# Designing a minibinder for an IS110-like transposase domain

The target is the Transposase IS110-like N-terminal domain-containing protein from Alphaproteobacteria.

Target sequence: MKRVSIIGVDLAKQVFQLHGATAEGEVVFRKKLSRKQFLAFMQMHPGCLVAMEASATSHYWARTLAQIGHEVRLIAPKFVKPYLKNQKNDMADAEAIAEAASRPTMRFVEVKTPQVQQQIR

Starting binder sequence: SNLSKEELAAYVDSLEDTYDELMDLIDDIGEEEPGISVDDFVEKVYNLLKSKGNPKLIDILMEAKELANGSWQNAADVLLDFTSAFIKSLQ

Computed backbone of the complex, before any changes:
Amino acid sequence: MKRVSIIGVDLAKQVFQLHGATAEGEVVFRKKLSRKQFLAFMQMHPGCLVAMEASATSHYWARTLAQIGHEVRLIAPKFVKPYLKNQKNDMADAEAIAEAASRPTMRFVEVKTPQVQQQIR
Amino acid sequence: SNLSKEELAAYVDSLEDTYDELMDLIDDIGEEEPGISVDDFVEKVYNLLKSKGNPKLIDILMEAKELANGSWQNAADVLLDFTSAFIKSLQ
């Protein structure tokens, strides 16, 4: 059976795009999910490596996904760019993110800690 | 609560729509104005929330401003986390 090793996620405005692949790079699934559908899907999915392009909202998602059992990596946009294919399809960004994150020398952005959020009262 | 079951569901739906708009706005600011001041960030978010007529989200925004520590990104993080928690509390 094919086993998902990494999910690349493109945090687009209208729909998130997911590219699930094996350790060898074989596509297992491609999905377009609303933010609500994305959270529900990830809650049901076994914990795995998740890669996202760093943005202002990606830190919130990284912390949220980590709390439900995923290992999250953030990649600066400049390091994703070389993996973008010269194709006009909606899943190209999610695939590029997964591919970039699979490189042994990839440098990841540190996920912000929830220190500010610990002041809940 | 003072709301009927139908009114609460509608309120939650409107909150979720507003939350999506907040994420869009925050991402736009990060792309177009990454050096924005906390005050200007808060003003942009306030204008969105005032247009929705939601005093609870404005209260959350003011708390996020207090916790910003000079960083609009910190304010954005608090805003998103506290709004998400509020929506969950109404399930």

All structures and outcomes here are computed predictions of the interface, and none is measured.

## Charged contacts on the binder's helices 1 and 4

Does D77L/S84L raise, lower or preserve binding relative to the starting design, our current lead? It lowers predicted binding. On the binder's helix 4, D77 forms salt bridges with the target's R63 and K112, while S84 hydrogen-bonds to the target's Y60. Leucine can do neither job, and the variant has no reliable placement. Either mutation could be responsible.

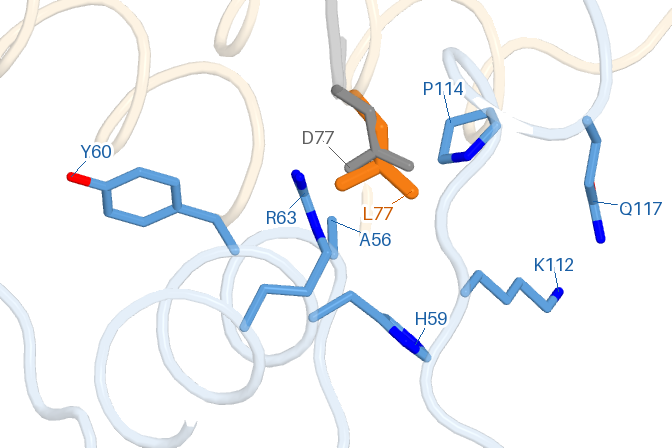
D77L near the target's R63, K112 and P114, with the old side chain gray, the new one orange and target residues blue. Dashes in these pictures mark polar contacts in a single prediction; the discussion ignores those that don't recur across predictions.

Would E16R count as affinity maturation? No, predicted affinity erodes sharply. E16, on helix 1, pairs with the target's K36. The variant's position is uncertain, but arginine would put a positive charge near that lysine, so repulsion is a plausible cause.

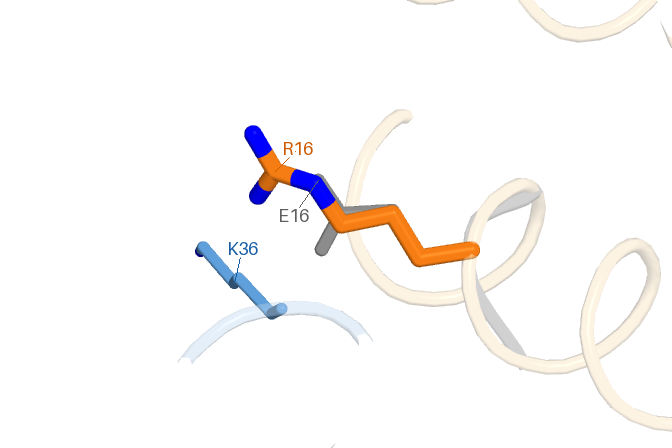
E16R, overlaid on the current lead's pose, beside the target's K36.

Does D20E compromise binding? No, predicted binding is about the same. D20, on helix 1, has a backbone hydrogen bond with the target's R35. The longer glutamate rests against R35 and forms a salt bridge, while the binder's M23 loses touch with the target's T57. These shifts may cancel out, and the current lead stays.

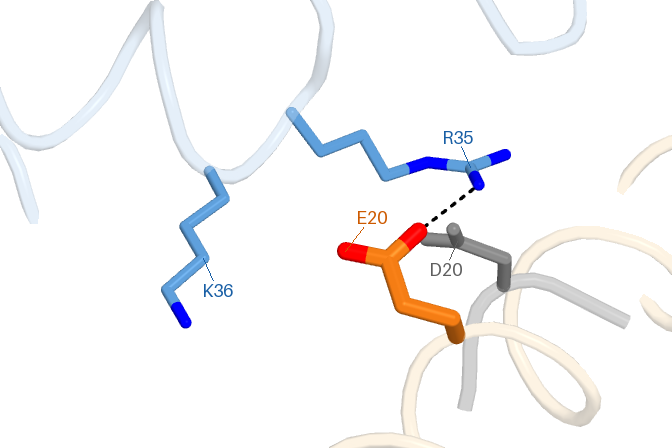
D20E with the target's R35 and K36.

## Helix 3 and the surfaces around the target's Y60 and R35

Should the L67N variant bind worse than the current lead? Yes, it is expected to bind worse. L67, on helix 3, has no consistent contact with the target, and the variant does not dock convincingly, so contacts cannot explain the loss. A polar asparagine, which favors helices less than leucine, may unsettle the binder itself.

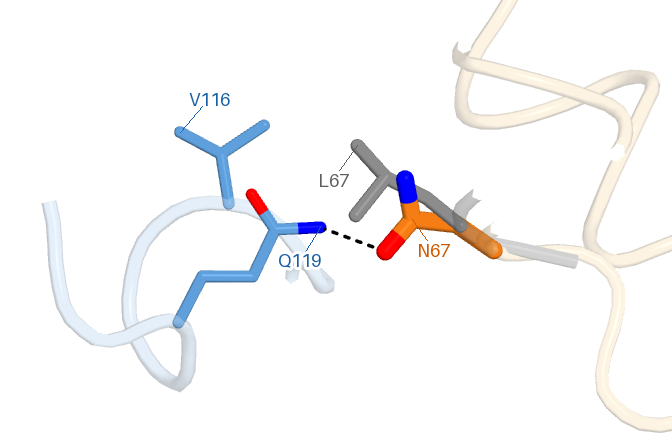
L67N near the target's V116 and Q119.

Could S84Y cost the binder some of its grip? Yes, the modelled grip loosens greatly. The small serine sits against the target's Y60 and hydrogen-bonds to it. Tyrosine also has a hydroxyl, but carries it beyond a bulky ring. No dependable complex emerges, perhaps because the space is too tight.

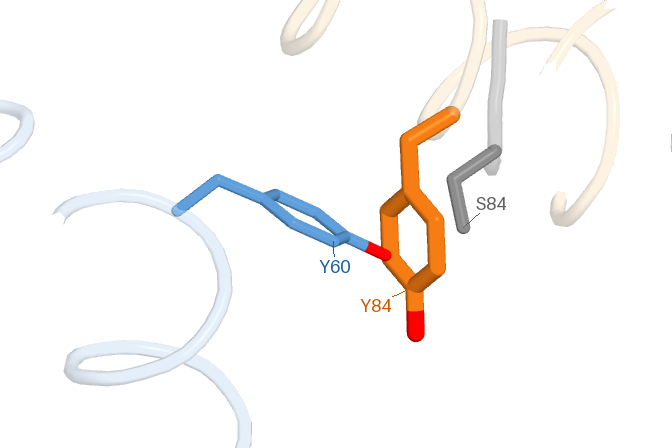
S84Y beside the target's Y60.

Does F82L raise, lower or preserve binding? It roughly preserves it in the prediction. At this helix 4 position, phenylalanine and leucine both lie against the target's I120, suggesting that the hydrophobic contact needs no aromatic ring. With no clear gain, F82 stays.

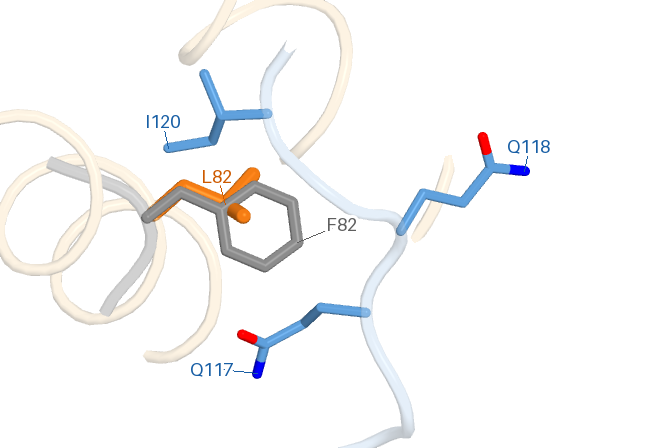
F82L with the target's Q117, Q118 and I120.

Would D24W/D27V/D81E mature affinity? No, computed affinity falls steeply. On helix 1, D24 touches the target's K13 and pairs with R35, and D27 hydrogen-bonds to the target's T57. On helix 4, D81 pairs with the target's R63. Tryptophan and valine remove carboxylates suited to these partners, while glutamate keeps the charge at a longer reach. The binding mode becomes unclear, and no single mutation can be blamed.

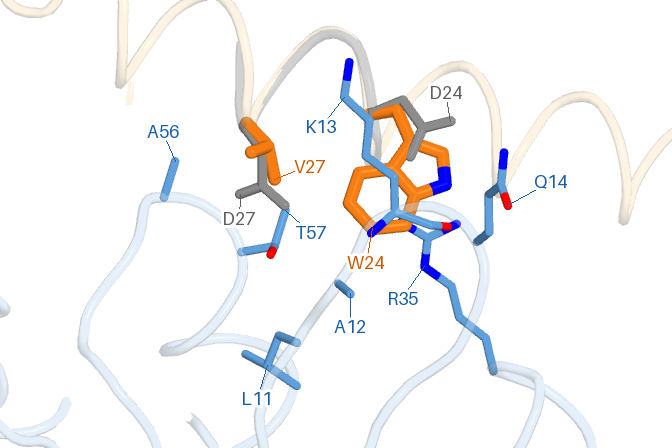
D24W and D27V, overlaid on the current lead's pose, near the target's K13, R35 and T57.

Is binding compromised by D77Y? Yes, predicted binding weakens. This time position 77 changes alone, giving up the charge that engages the target's R63 and K112. The variant has no trustworthy placement, but a rigid, neutral ring seems a poor substitute for aspartate here.

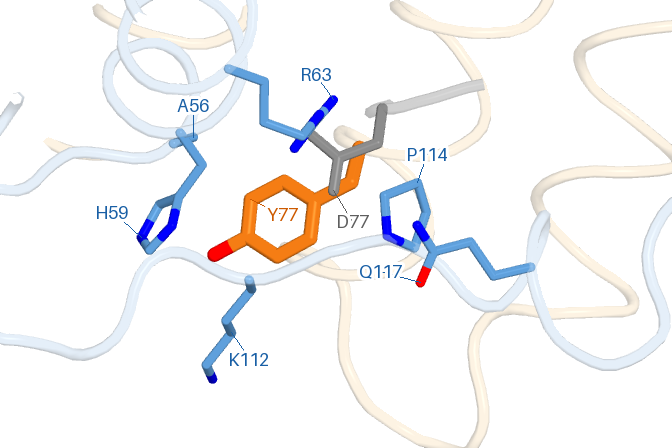
D77Y among the target's H59, R63, K112 and P114.

Should the L80Y variant bind worse than the current lead? Yes, it is predicted to bind far worse. L80, on helix 4, gives the target's Y60 a compact hydrophobic neighbor. With tyrosine, the complex cannot be placed with confidence. As at position 84, an added ring may crowd Y60.

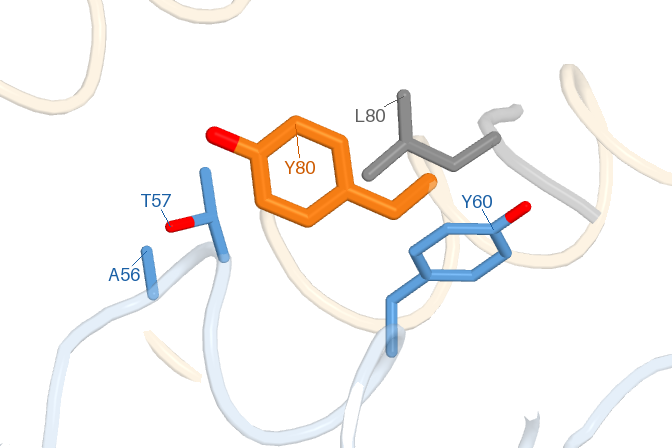
L80Y with the target's A56, T57 and Y60.

Could D20Q/Q73N loosen the binder's hold? Yes, the predicted hold is much weaker. D20 meets the target's R35, while Q73, on helix 4, only grazes the target's K112. The variant's docking is unresolved. Since glutamate is tolerated at 20 and similarly sized glutamine is neutral, lost charge is a reasonable suspect, though Q73N may contribute.

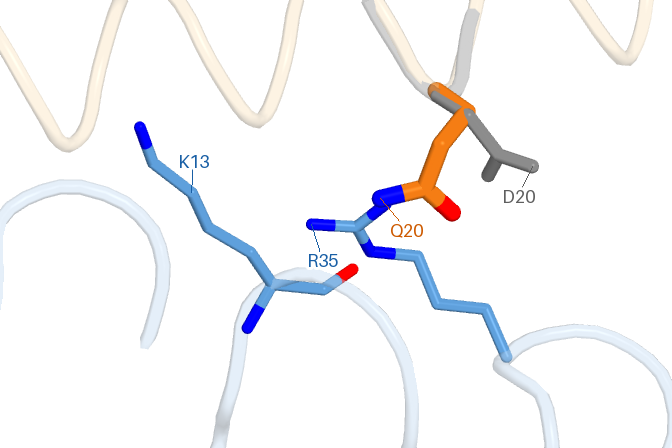
D20Q, overlaid on the current lead's pose, near the target's K13 and R35.

## The target's V116 patch and the binder's helix 1

Does N54Q/L67F/D77M raise, lower or preserve binding? It raises predicted binding, and all three mutations enter the current lead. Position 54, in a loop, has no lasting target contact before or after. F67 reaches the target's V116, which leucine did not. M77 trades aspartate's salt bridges for close contact with the target's K112 and P114, and the binder's D27 gains a hydrogen bond to the backbone of the target's A56.

The new hydrophobic contacts may explain the gain, and flexible methionine may fit where tyrosine does not. No mutation can take sole credit, but the salt bridges at 77 appear dispensable in this combination.

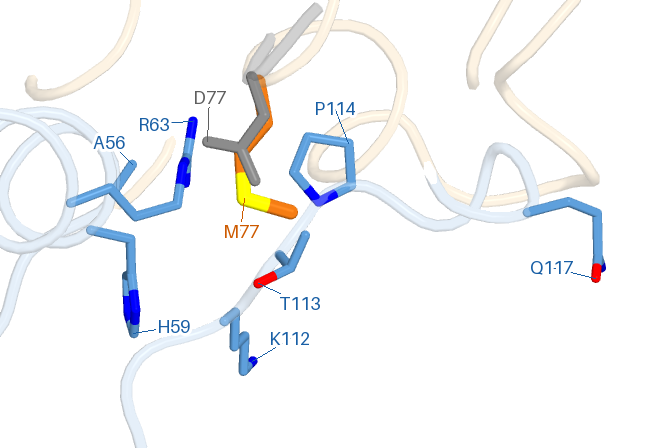
D77M with the target's R63, K112 and P114.

Would E16L be an affinity-maturing change? Yes, modelled affinity improves, and L16 joins the current lead. The salt bridge to the target's K36 disappears and leucine makes no regular contact in its place, so the contacts do not explain the gain. Leucine may stabilize helix 1. This also suggests that E16R's trouble lies in adding arginine rather than in losing the bridge.

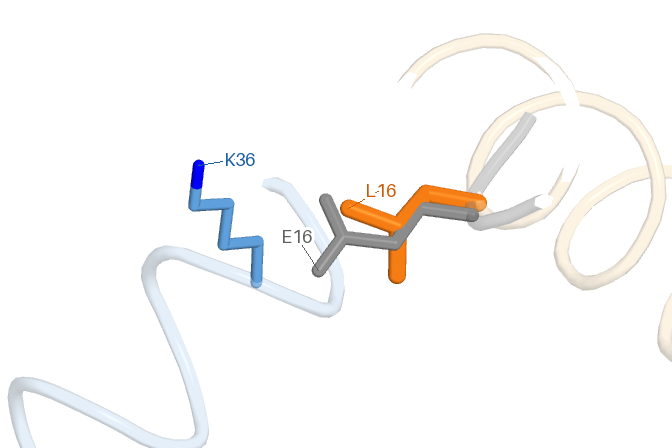
E16L beside the target's K36.

Does Y19E/D20S/D27A compromise binding? Yes, predicted binding is badly compromised. All three sit on helix 1. In the current lead, Y19 only brushes the target's Y60, D20 forms a salt bridge with the target's R35, and D27 hydrogen-bonds to the target's S55, T57 and the backbone of A56 and T57. Alanine cannot sustain that network, serine lacks the charge, and glutamate brings a charge next to an aromatic surface. The variant finds no settled position, and any of these could contribute.

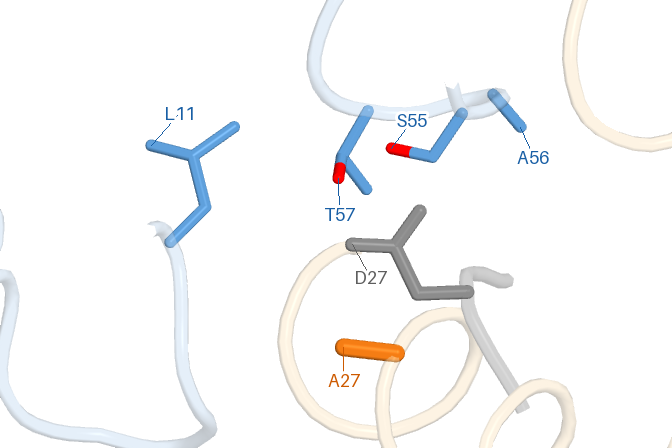
D27A with the target's S55, A56 and T57.

Should the M23A/P55K variant bind worse than the current lead? Yes, far worse is the expectation. M23, on helix 1, nestles among the target's R35, T57, Y60 and W61, a space alanine is too short to fill. P55, on helix 3, has no sustained target contact. The variant's placement is doubtful. An emptied pocket is the likelier cause, although replacing proline could also alter the binder's fold.

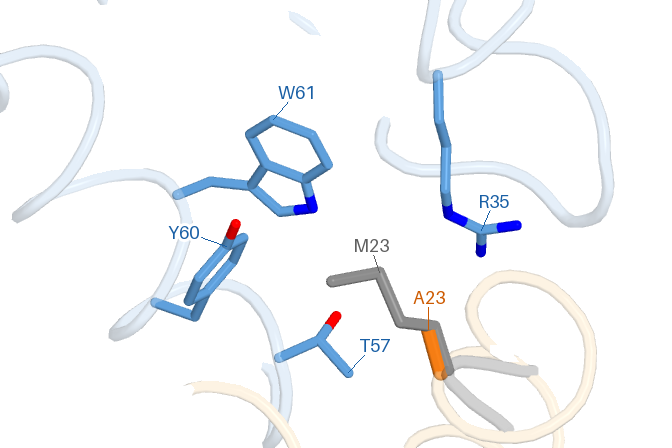
M23A, overlaid on the current lead's pose, among the target's R35, T57, Y60 and W61.

## Around the target's Y60, R63 and K13

Could Y19M/M77D cost the binder some grip? No, the predicted grip tightens, and both mutations pass into the current lead. M19 settles against the target's Y60, which tyrosine was only skimming. The restored D77 gives up methionine's contact with the target's P114, but leans on R63 and regains salt bridges with R63 and K112. Elsewhere, the binder's F82 gains contact with the target's V116, while the binder's N74 loses its contacts with the target's Q115.

Closer packing and better charge pairing could both help. The result also leaves open whether M77 ever contributed to the earlier gain.

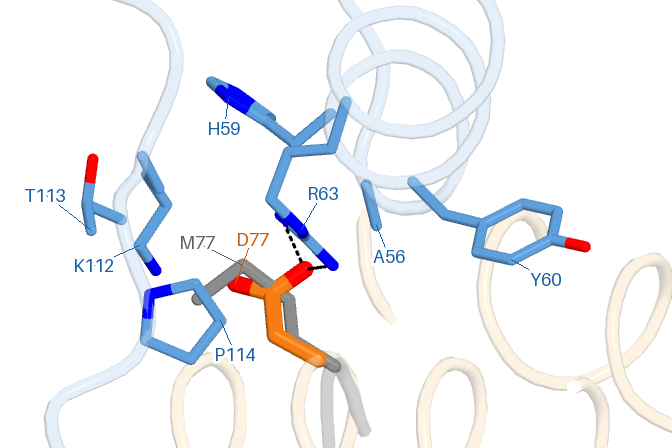
M77D with the target's R63, K112 and P114.

Does D81Q/S84I raise, lower or preserve binding? It lowers computed binding by a wide margin. On helix 4, neutral Q81 loses the salt bridge with the target's R63 and rests against P114 instead. I84 cannot hydrogen-bond to the target's Y60 and hardly reaches it. The binder's D77 also loses its K112 bridge and its packing against R63, and D27 loses its bond to the target's A56 backbone. The pair seems to disturb the wider interface, though their shares cannot be separated.

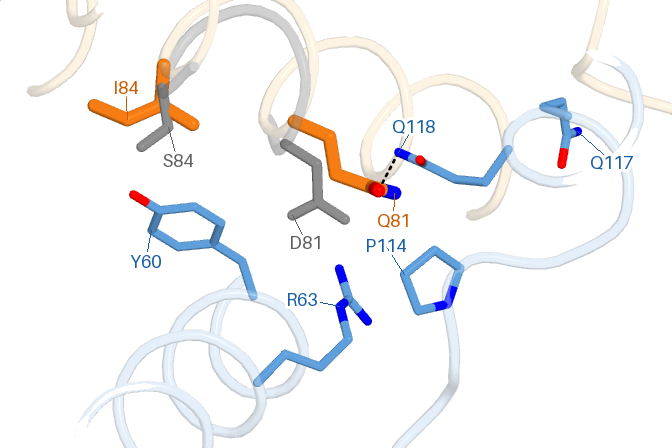
D81Q and S84I near the target's Y60, R63 and P114.

Would D24A mature affinity? No, predicted affinity erodes. Alanine on helix 1 drops the salt bridge with the target's R35 and keeps only a faint touch on K13. The binder's D20 and L80 gain contact with the target's R35 and T57, respectively, but F67 leaves V116, and D77 loses its K112 bridge and R63 packing. An acid between K13 and R35 probably helps hold the whole binder in position, and D24 stays.

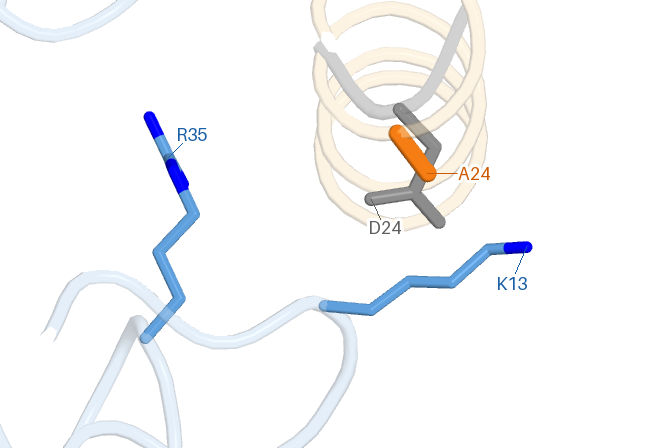
D24A with the target's K13 and R35.

## What this target wants from a binder

The best design carries E16L/Y19M/N54Q/L67F, with position 77 back at its original aspartate. It is predicted to bind far better than the starting design, and its interface is modelled with confidence.

Final binder sequence: SNLSKEELAAYVDSLLDTMDELMDLIDDIGEEEPGISVDDFVEKVYNLLKSKGQPKLIDILMEAKEFANGSWQNAADVLLDFTSAFIKSLQ

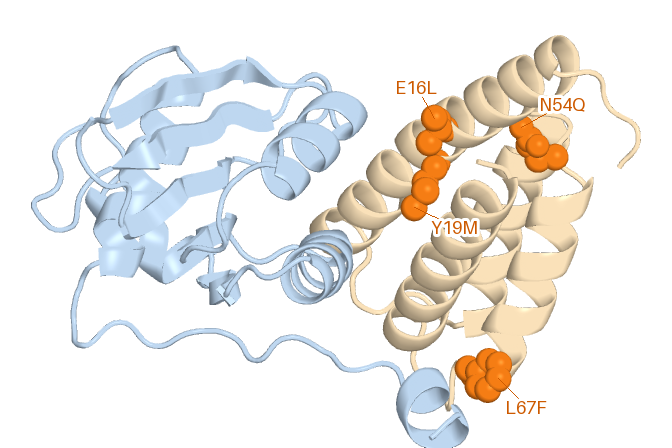
The final complex, with the target pale blue, the binder pale orange and side chains that differ from the start as orange spheres.

The predictions favor a snug hydrophobic center. The binder's M23 fills the space by the target's Y60 and W61, M19 and L80 flank Y60, and I26 and W72 cover A56. A second patch places the binder's F67, V78 and F82 against the target's V116. Leucine is tolerated at 82 in the starting design.

Around that center, they favor acids facing the target's positive charges: D20 and D24 toward R35, D28 toward K13, and D77 and D81 toward R63, with D77 also reaching K112. D24 has direct support from a single mutation, while 20 accepts glutamate and 77 accepts methionine in one combination. The binder's D27 supplies hydrogen bonds to the target's S55 to T57, and small, polar S84 suits Y60, as every variant replacing either is predicted to bind worse.

The predictions argue against tyrosine at 77, 80 or 84, asparagine at 67, arginine at 16 and, less directly, shortening M23. Not every salt bridge needs keeping: at position 16, they prefer leucine to a glutamate paired with the target's K36.